# Mutations in a nanobody designed against a DUF2513 domain-containing protein

Target, a DUF2513 domain-containing protein from Pseudomonadota: MDVIREIVLAVSVASEPVSSVDGISEEDFASHAQLLEEAGLIGAAILPPGKRIATDATIFRLTWAGHEFADSVRDPKVWAKTKQAAAVGGGFTIDLLKDLAKGLIKKQVEDLTGVKL

Starting nanobody, numbered sequentially along the chain: QVQLVESGGGLVQAGGSLRLSCAASGSIEGFLYLGWYRQAPGKERELVAAIKISGRIYYADSVKGRFTISRDNAKNTVYLQMNSLKPEDTAVYYCNFVFPPDDENSTDKIDYWGKGTPVTVSS

In silico complex, binder last:
């Protein structure tokens, strides 16, 4: 799960396409980029093309949903709670993580401001 | 619109060398990948070599040490130098250039493919 956060945060601040992240193997980067693309969080070129296991990837942008996810999980406390909530649910999909992180940020803002979102 | 034209294929004896060229009709700057694939009769197309935007190069295990990919940006051309050729290298070789989308709101990358150049390695 932490690989997903590290990738989206790296892409969120990059000025050029991202083909690697320090501390993440090329295989892990490519496989997680494939999942992130399938979840609609990034635009990427994946090699080999198609639905096969990825051996390489280059991420050229976050989508709007990708930016929302990156912003939500940038706070380590939100990320820790997101992982904890996903573990209770018994499954780890990027869609679930996205929804949990968004919900946790929404609740945090409501608690701080008194504004119902 | 970019068009890709492969050349340099042909018949060669085992142990010989060939140099494939892929000339683009437009600039290759801004690429995500510049690469070569091959497809042998009755087999699926496989990635042979690619230049990544980072400058790093991928080679399939079957060609490492024998094949070298390179580029000439001034000529918008990518090369595949194939040395110590073996009969199992017999295939149609395709160049493939991949670019980010023109529309910054799109996630659809742009793929260009050549029509292929056949290579036959005789024993």
């Amino acid at each position: 799960m932490d690989v997903i956060r590290e990738i989206v945060l790296a892409v969120s601040v990059a000025s050029e396409p991202v083909s690697s992240v320090d501390g993440i193997s090329e295989e892990d980067f490519a496989s997680h980029a494939q999942l992130l693309e399938e979840a609609g969080l990034i635009g990427a070129a994946i090699l080999p093309p198609g639905k096969r296991i990825a051996t390489d990837a280059t991420i050229f942008r976050l989508t709007w949903a990708g930016h929302e996810f990156a912003d939500s999980v940038r706070d380590p406390k939100v990320w820790a709670k997101t992982k904890q909530a996903a573990a209770v649910g018994g499954g780890f999909t990027i869609d679930l993580l996205k929804d949990l992180a968004k919900g946790l940020i929404k609740k945090q803002v409501e608690d701080l401001t008194g504004v119902k979102l | 619109q970019v068009q890709l034209v492969e050349s340099g294929g042909g018949l060669v004896q085992a142990g010989g060398s060939l140099r494939l060229s892929c000339a683009a009709s437009g600039s290759i700057e801004g690429f995500l990948y510049l690469g070569w694939y091959r497809q042998a009769p009755g087999k699926e197309r496989e990635l042979v070599a690619a230049i990544k935007i980072s400058g790093r190069i991928y080679y399939a295990d079957s060609v490492k040490g024998r094949f070298t990919i390179s580029r000439d940006n001034a000529k918008n051309t990518v090369y595949l130098q194939m040395n110590s050729l073996k009969p199992e290298d017999t295939a149609v070789y395709y160049c493939n250039f991949v670019f980010p989308p023109d529309d910054e709101n799109s996630t659809d990358k742009i793929d260009y493919w050549g029509k292929g150049t056949p290579v036959t390695v005789s024993s």

All structures and binding effects described here come from computation rather than measurement.

## L32→R, P101→N, N105→S and K109→N

The binder receives L32→R, P101→N, N105→S and K109→N, and the predicted outcome is a large decline in binding. In the parent (the best design so far), L32 of CDR1 and P101 and K109 of CDR3 all rest against target F60, while N105 forms a backbone hydrogen bond with target R61. The mutant has no reliable pose. Surrounding an aromatic ring with more polar groups may be costly, but the four effects cannot be separated.

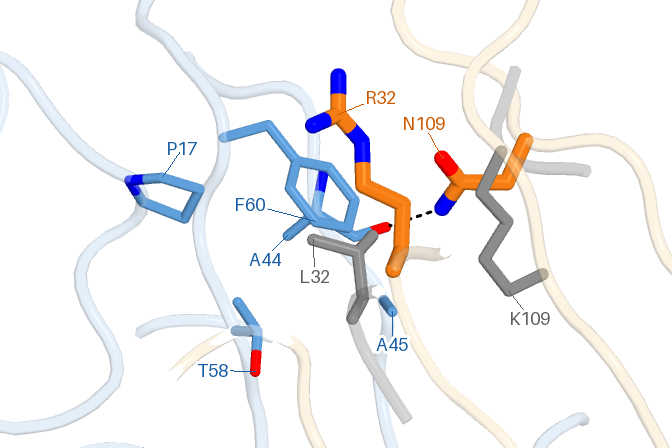
L32→R and K109→N near target P17, A45 and F60, with old side chains in gray, new ones in orange and target residues in blue. Each close-up shows one of several predicted models, with close polar atoms joined by dashes; the description keeps to bonds found in a majority of the models.

## Y33→L, K52→Y, I53→F and T107→H

If Y33→L, K52→Y, I53→F and T107→H were made, binding would probably be severely compromised. Binder Y33 lies across target A45, L47 and D56 through T58, making hydrogen bonds that a leucine side chain cannot supply. The other mutations replace a lysine paired with target E26 and D56 and enlarge the residues facing target P17 and G43. No dependable pose emerges, and no single mutation can be blamed.

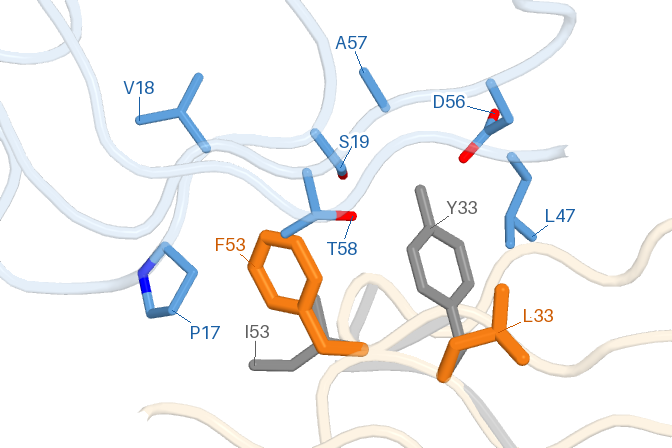
Y33→L and I53→F overlaid on the parent's pose, near target P17, L47, D56 and T58.

## I53→V

The I53→V mutant shows essentially unchanged predicted binding, and the parent is kept. In CDR2, isoleucine packs against target P17, whereas valine, one carbon smaller, only grazes target T58. The proline contact therefore appears to contribute little.

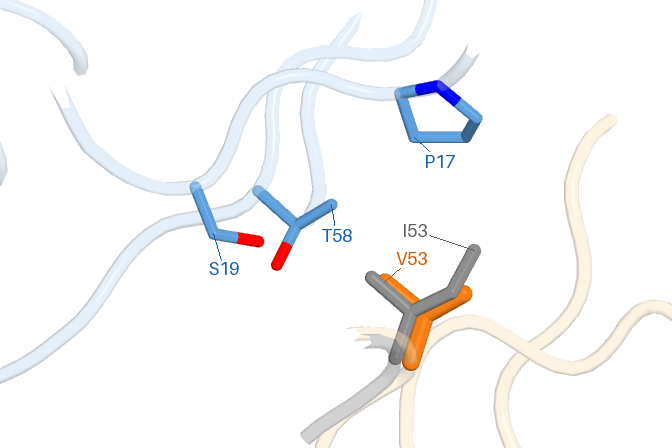
I53→V beside target P17, S19 and T58.

## K52→M

The K52→M mutant's affinity is estimated to be higher than the parent's. This CDR2 lysine forms salt bridges with target E26 and D56. Methionine gives these up, stays against D56 and adds packing with target L47. Binder R56 now pairs with both acids and binder I53 settles on target T58, although binder L32 leaves target P17 and binder Y33 leaves target D56.

A flexible, nonpolar side chain plausibly suits the neighboring leucine and avoids the cost of stripping water from a charge, while the arginine serves both acids. This mutant becomes the parent.

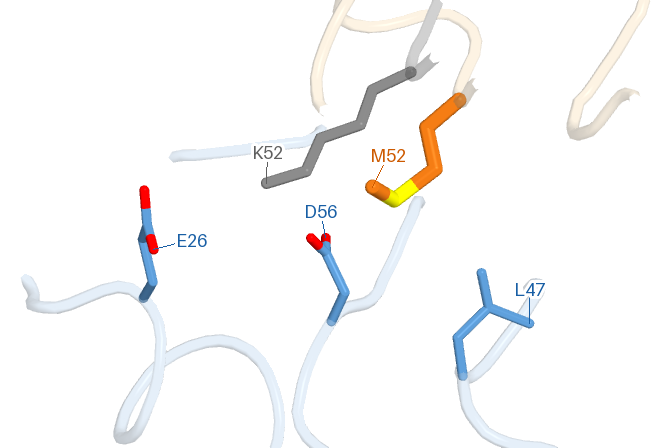
K52→M with target E26, L47 and D56.

## P100→V

Introduced into the parent, P100→V is predicted to impair binding sharply. Both residues pack against target F60 from CDR3, but the backbone hydrogen bond from binder N105 to target R61 gives way to one from binder S106, and binder I53 loses target T58. These modest shifts do not explain so large a drop. Proline restricts the backbone, so its role may be to hold the loop in shape.

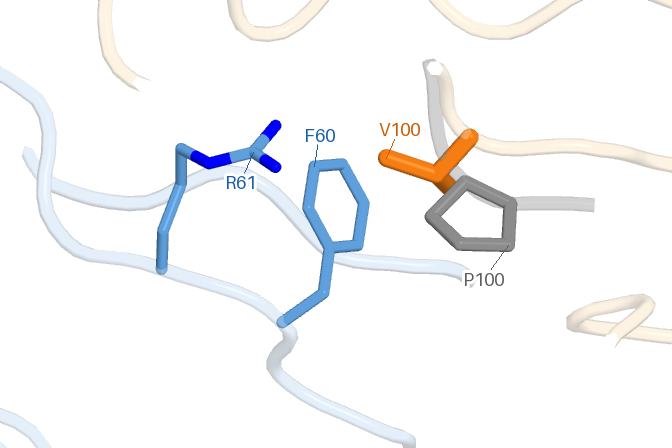
P100→V next to target F60 and R61.

## E104→P

With E104→P in CDR3, the computed outcome is no real change, and the parent stands. Proline preserves the backbone hydrogen bond to target R61. Because that bond uses the binder's main chain, the glutamate side chain seems dispensable, even beside an arginine.

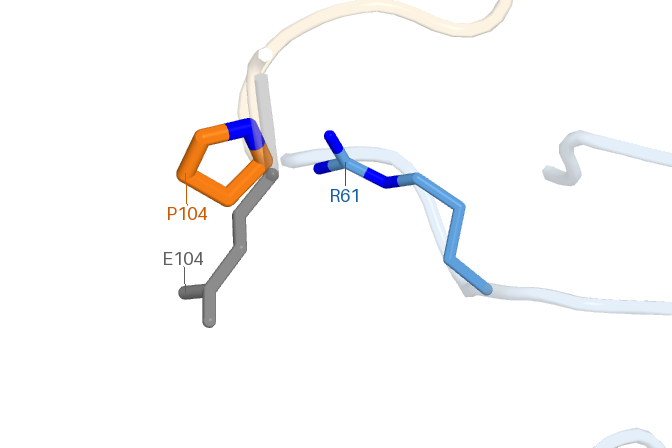
E104→P beside target R61.

## I53→P, S54→G, R56→W and P100→T

Making I53→P, S54→G, R56→W and P100→T would probably weaken binding greatly. The parent's residues contact target T58, S19 (lightly), the E26/D56 pair and F60, respectively, while the mutant cannot be placed with confidence. Losing P100 could be enough, given the valine result, but proline and glycine may also reshape CDR2, and tryptophan cannot form salt bridges.

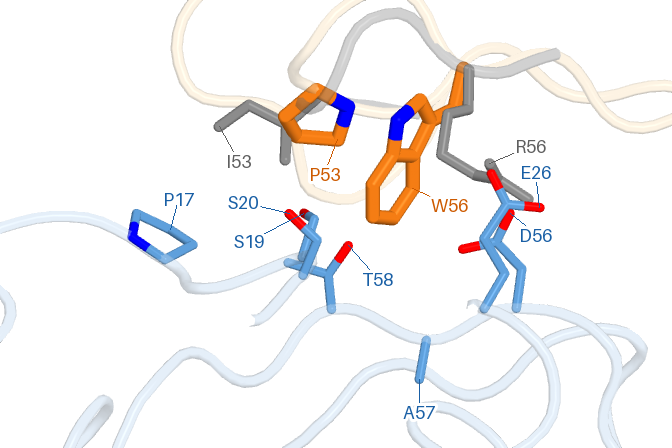
R56→W and I53→P overlaid on the parent's pose, near target P17, E26, D56 and T58.

## L32→Y

The L32→Y mutant shows greatly reduced binding in the prediction. Binder L32 sits against target A45 and F60, a nonpolar patch on the target's strands, and with tyrosine no convincing pose is found. Since this is a lone mutation, the position itself is sensitive. The site probably favors a compact aliphatic side chain over a longer, rigid ring.

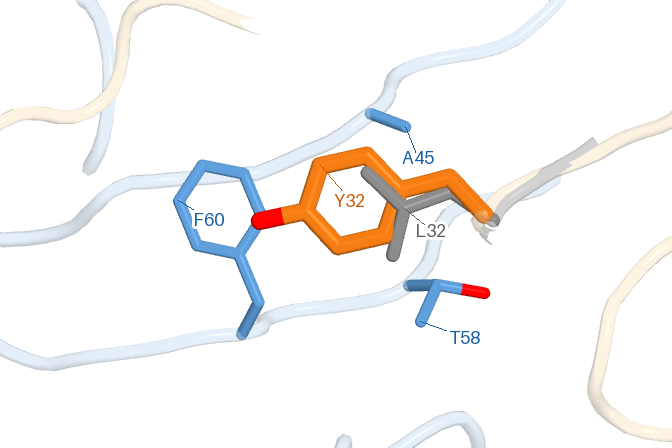
L32→Y overlaid on the parent's pose, with target A45, T58 and F60.

## L32→F, Y58→R, P100→R and S106→A

Combining L32→F, Y58→R, P100→R and S106→A gives an estimated affinity far below the parent's. Binder F32 keeps target A45 and F60 and adds T58. Binder R58 trades packing on target P48 for target L47 and salt bridges with E26 and D56.

CDR3, however, loses much of its hold. Its R100 leaves target F60 and merely brushes P17, A106 has no stable contact, and both backbone bonds to target R61 disappear along with the packing on G43. The gains elsewhere apparently cannot compensate, although the responsible mutation is not isolated.

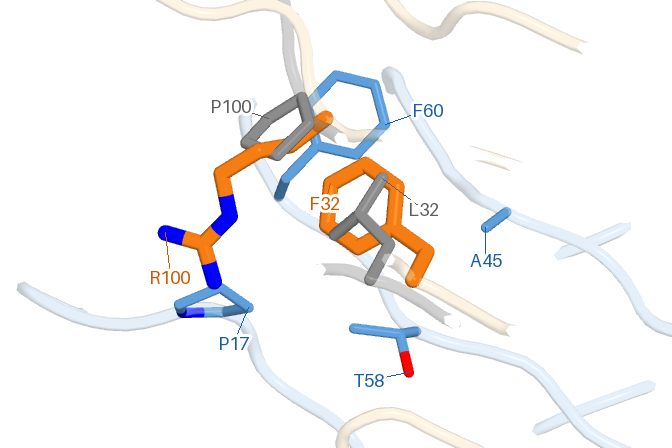
L32→F and P100→R with target P17, A45, T58 and F60.

## S54→G

Placed in the parent, S54→G is expected to impair binding. The CDR2 serine only skims target S19, and glycine makes no lasting contact, while binder I53 gains packing with target P17. So faint a lost contact hardly accounts for the decline. The added backbone freedom of glycine may loosen the loop.

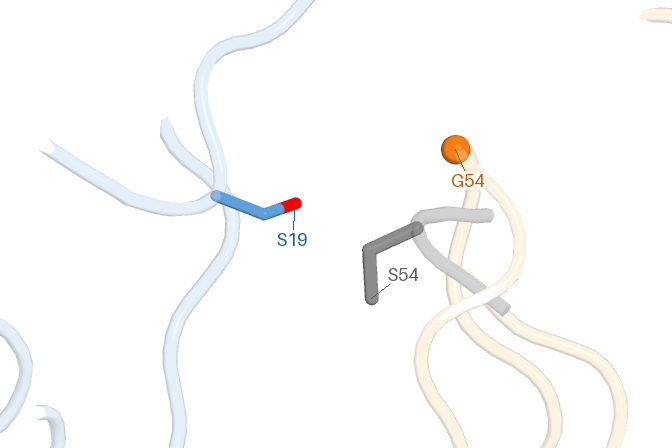
S54→G near target S19.

## R56→Y

The binder is given R56→Y, and the predicted outcome is little change, so the parent is retained. Arginine's salt bridges with target E26 and D56 are replaced by a hydrogen bond to target T55 and packing against T55 and D56. Binder M52 gains target A45 and T58, while framework Y37 and L47 lose target P49 and L47, respectively. These exchanges seem to balance, suggesting that a positive charge is not essential here.

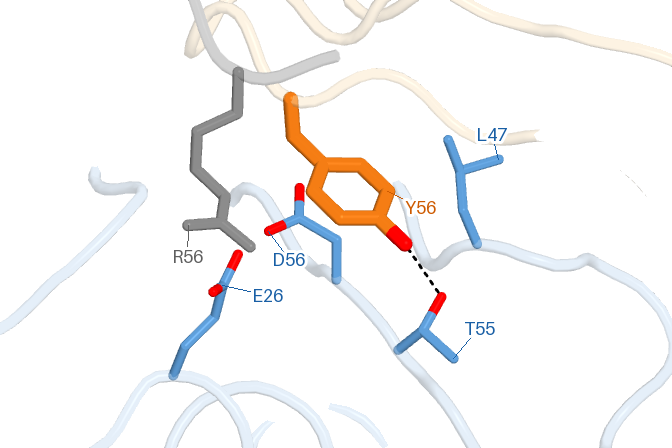
R56→Y with target E26, L47, T55 and D56.

## N105→Y

If N105→Y were made, binding would probably be about the same, and the parent stays. The backbone hydrogen bond from this CDR3 position to target R61 is lost, and tyrosine makes only glancing contact with target R61 and W64. In this loop context, the ring appears to gain too little packing to matter.

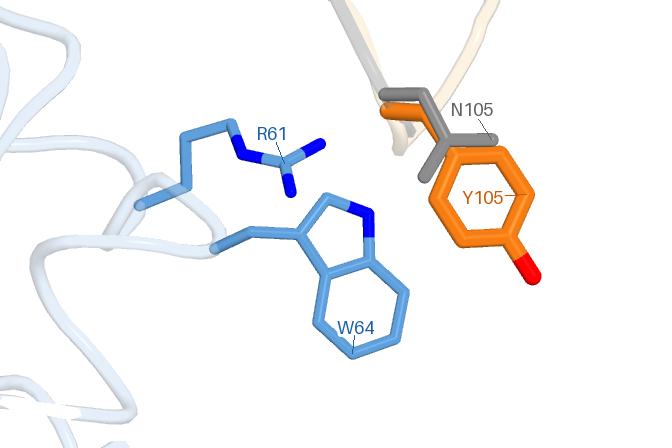
N105→Y near target R61 and W64.

## D103→E

The D103→E mutant shows no appreciable change in modelled binding and is not adopted. Neither acid makes a persistent contact with the target, so lengthening this CDR3 side chain by one carbon presumably leaves the interface undisturbed.

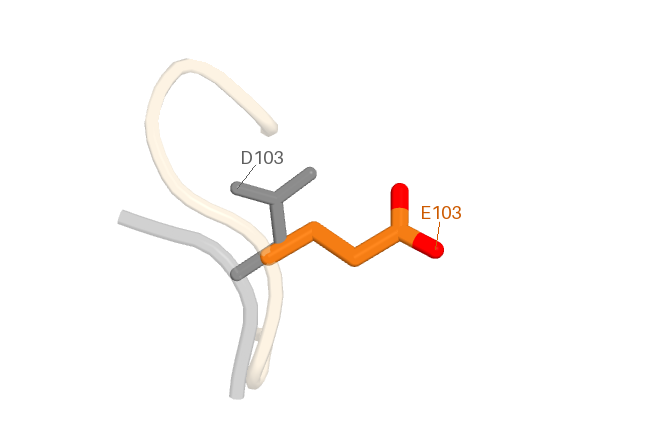
D103→E, with no target residue near enough to be drawn.

## L32→W, R56→K, E104→Q and S106→D

With L32→W, R56→K, E104→Q and S106→D, affinity is estimated to be much lower than the parent's, and no trustworthy pose results. Lysine keeps the charge facing target E26 and D56, and glutamine could still make a backbone bond to target R61. The bulk of tryptophan against target A45 and F60 is a likelier cause, consistent with L32→Y. Aspartate, replacing a serine that lightly touches target F60 and R61, may also contribute.

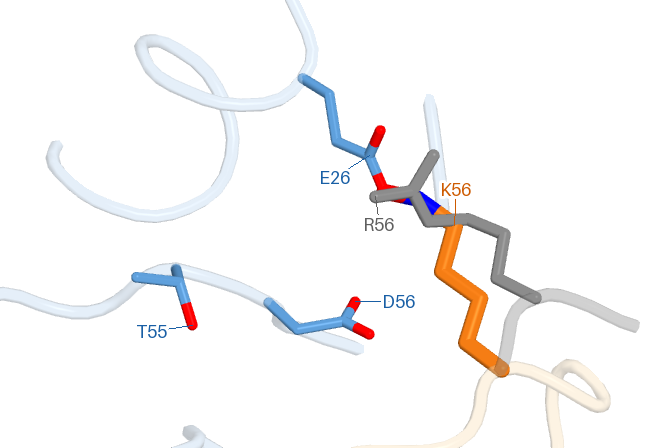
R56→K with target E26, T55 and D56.

## R56→T, P101→W, E104→W and S106→E

Swapped in together, R56→T, P101→W, E104→W and S106→E are predicted to impair binding severely. The mutant's position on the target is uncertain. Threonine is probably too short to replace arginine's contacts with target E26 and D56, and two tryptophans and a glutamate may crowd CDR3 where it meets target F60 and R61. Their individual costs are unknown.

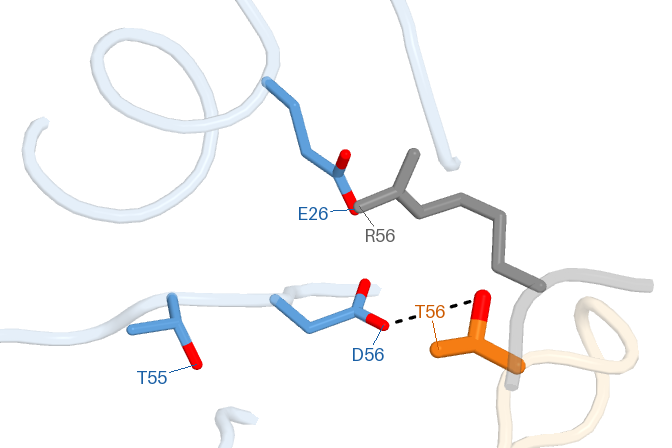
R56→T with target E26, T55 and D56.

## T107→I

The mutation T107→I yields no meaningful change in computed binding, leaving the parent in place. The CDR3 threonine packs against target G43, and isoleucine keeps that contact while also reaching target R61. The hydroxyl seems unnecessary, and the extra nonpolar surface brings no evident benefit.

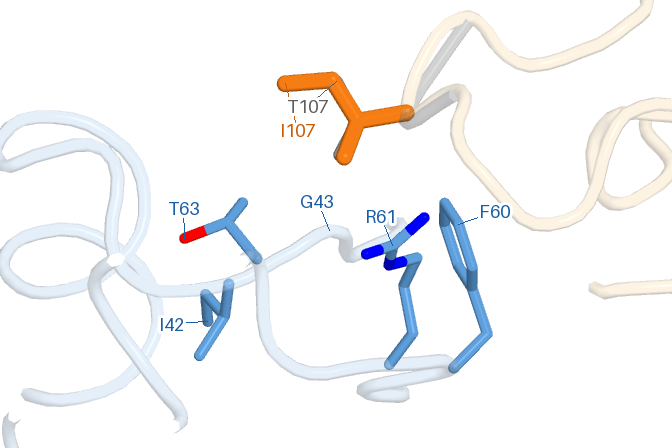
T107→I among target I42, G43, F60, R61 and T63.

## P101→S, D103→E, N105→Y and T107→A

If P101→S, D103→E, N105→Y and T107→A were made, binding would probably be improved. Binder position 101 exchanges packing on target F60 for a backbone hydrogen bond to R61, which binder S106 now also bonds through its backbone. Binder Y105 gives up asparagine's bond to R61 and packs against target T63 and the helical W64 and H67. Binder E103 grazes target R61, and A107 only brushes target I42, G43, F60 and T63. Binder E104 loses its bond to R61, and binder K109 leaves target A45.

Because D103→E and N105→Y are each neutral alone, the gain seems to need the other mutations or the combination. Removing a proline and shrinking residue 107 may let CDR3 shift so that tyrosine reaches the target's aromatic rings. All four mutations are carried forward.

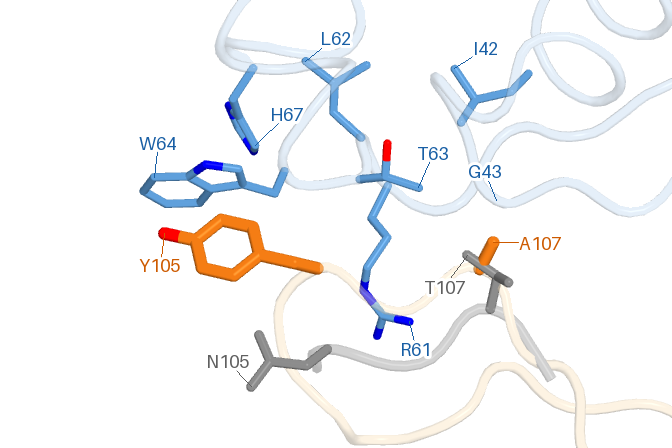
N105→Y and T107→A with target G43, R61, T63, W64 and H67.

## The resulting design

The best design carries K52→M, P101→S, D103→E, N105→Y and T107→A. It is predicted to bind far better than the starting nanobody, with moderate confidence in the modelled interface.

Final sequence: QVQLVESGGGLVQAGGSLRLSCAASGSIEGFLYLGWYRQAPGKERELVAAIMISGRIYYADSVKGRFTISRDNAKNTVYLQMNSLKPEDTAVYYCNFVFPSDEEYSADKIDYWGKGTPVTVSS

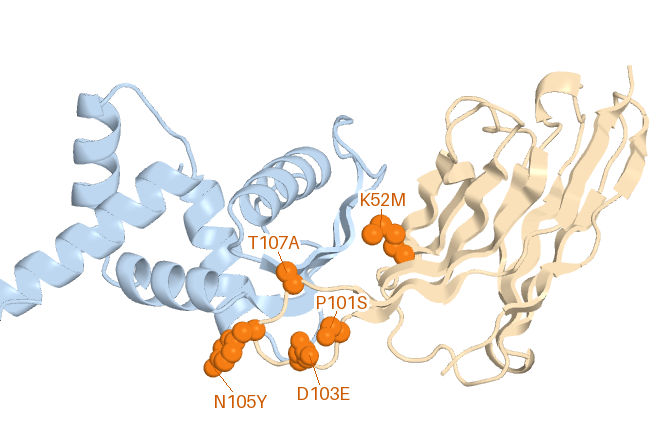
The final complex, with the target in pale blue, the binder in pale orange and side chains that differ from the start as orange spheres.

## What the predictions favor against this target

The predictions favor compact nonpolar packing on target A45 and F60, supplied by binder L32 and P100. Tyrosine at 32 and valine at 100 are each very costly alone, and every combination altering either position also fares badly. Binder Y33 covers target A45 and L47, and binder K109 lies against target F60 while pairing with E37, though neither is tested alone.

Beside target L47 and D56, methionine is preferred to lysine at binder position 52. Position 56 accepts either arginine, which pairs with target E26 and D56, or tyrosine, which engages T55 and D56. Position 53 tolerates isoleucine or valine, while serine is favored over glycine at 54.

In CDR3, the favored arrangement has binder S101 and S106 bonding target R61 through their backbones and Y105 against target T63, W64 and H67, accompanied by E103 and A107. Individually, positions 103, 104 and 107 tolerate the mutations tried. The main things to avoid are bulky rings at 32, replacement of P100 and glycine at 54, and added salt bridges should not be expected to make up for a displaced CDR3.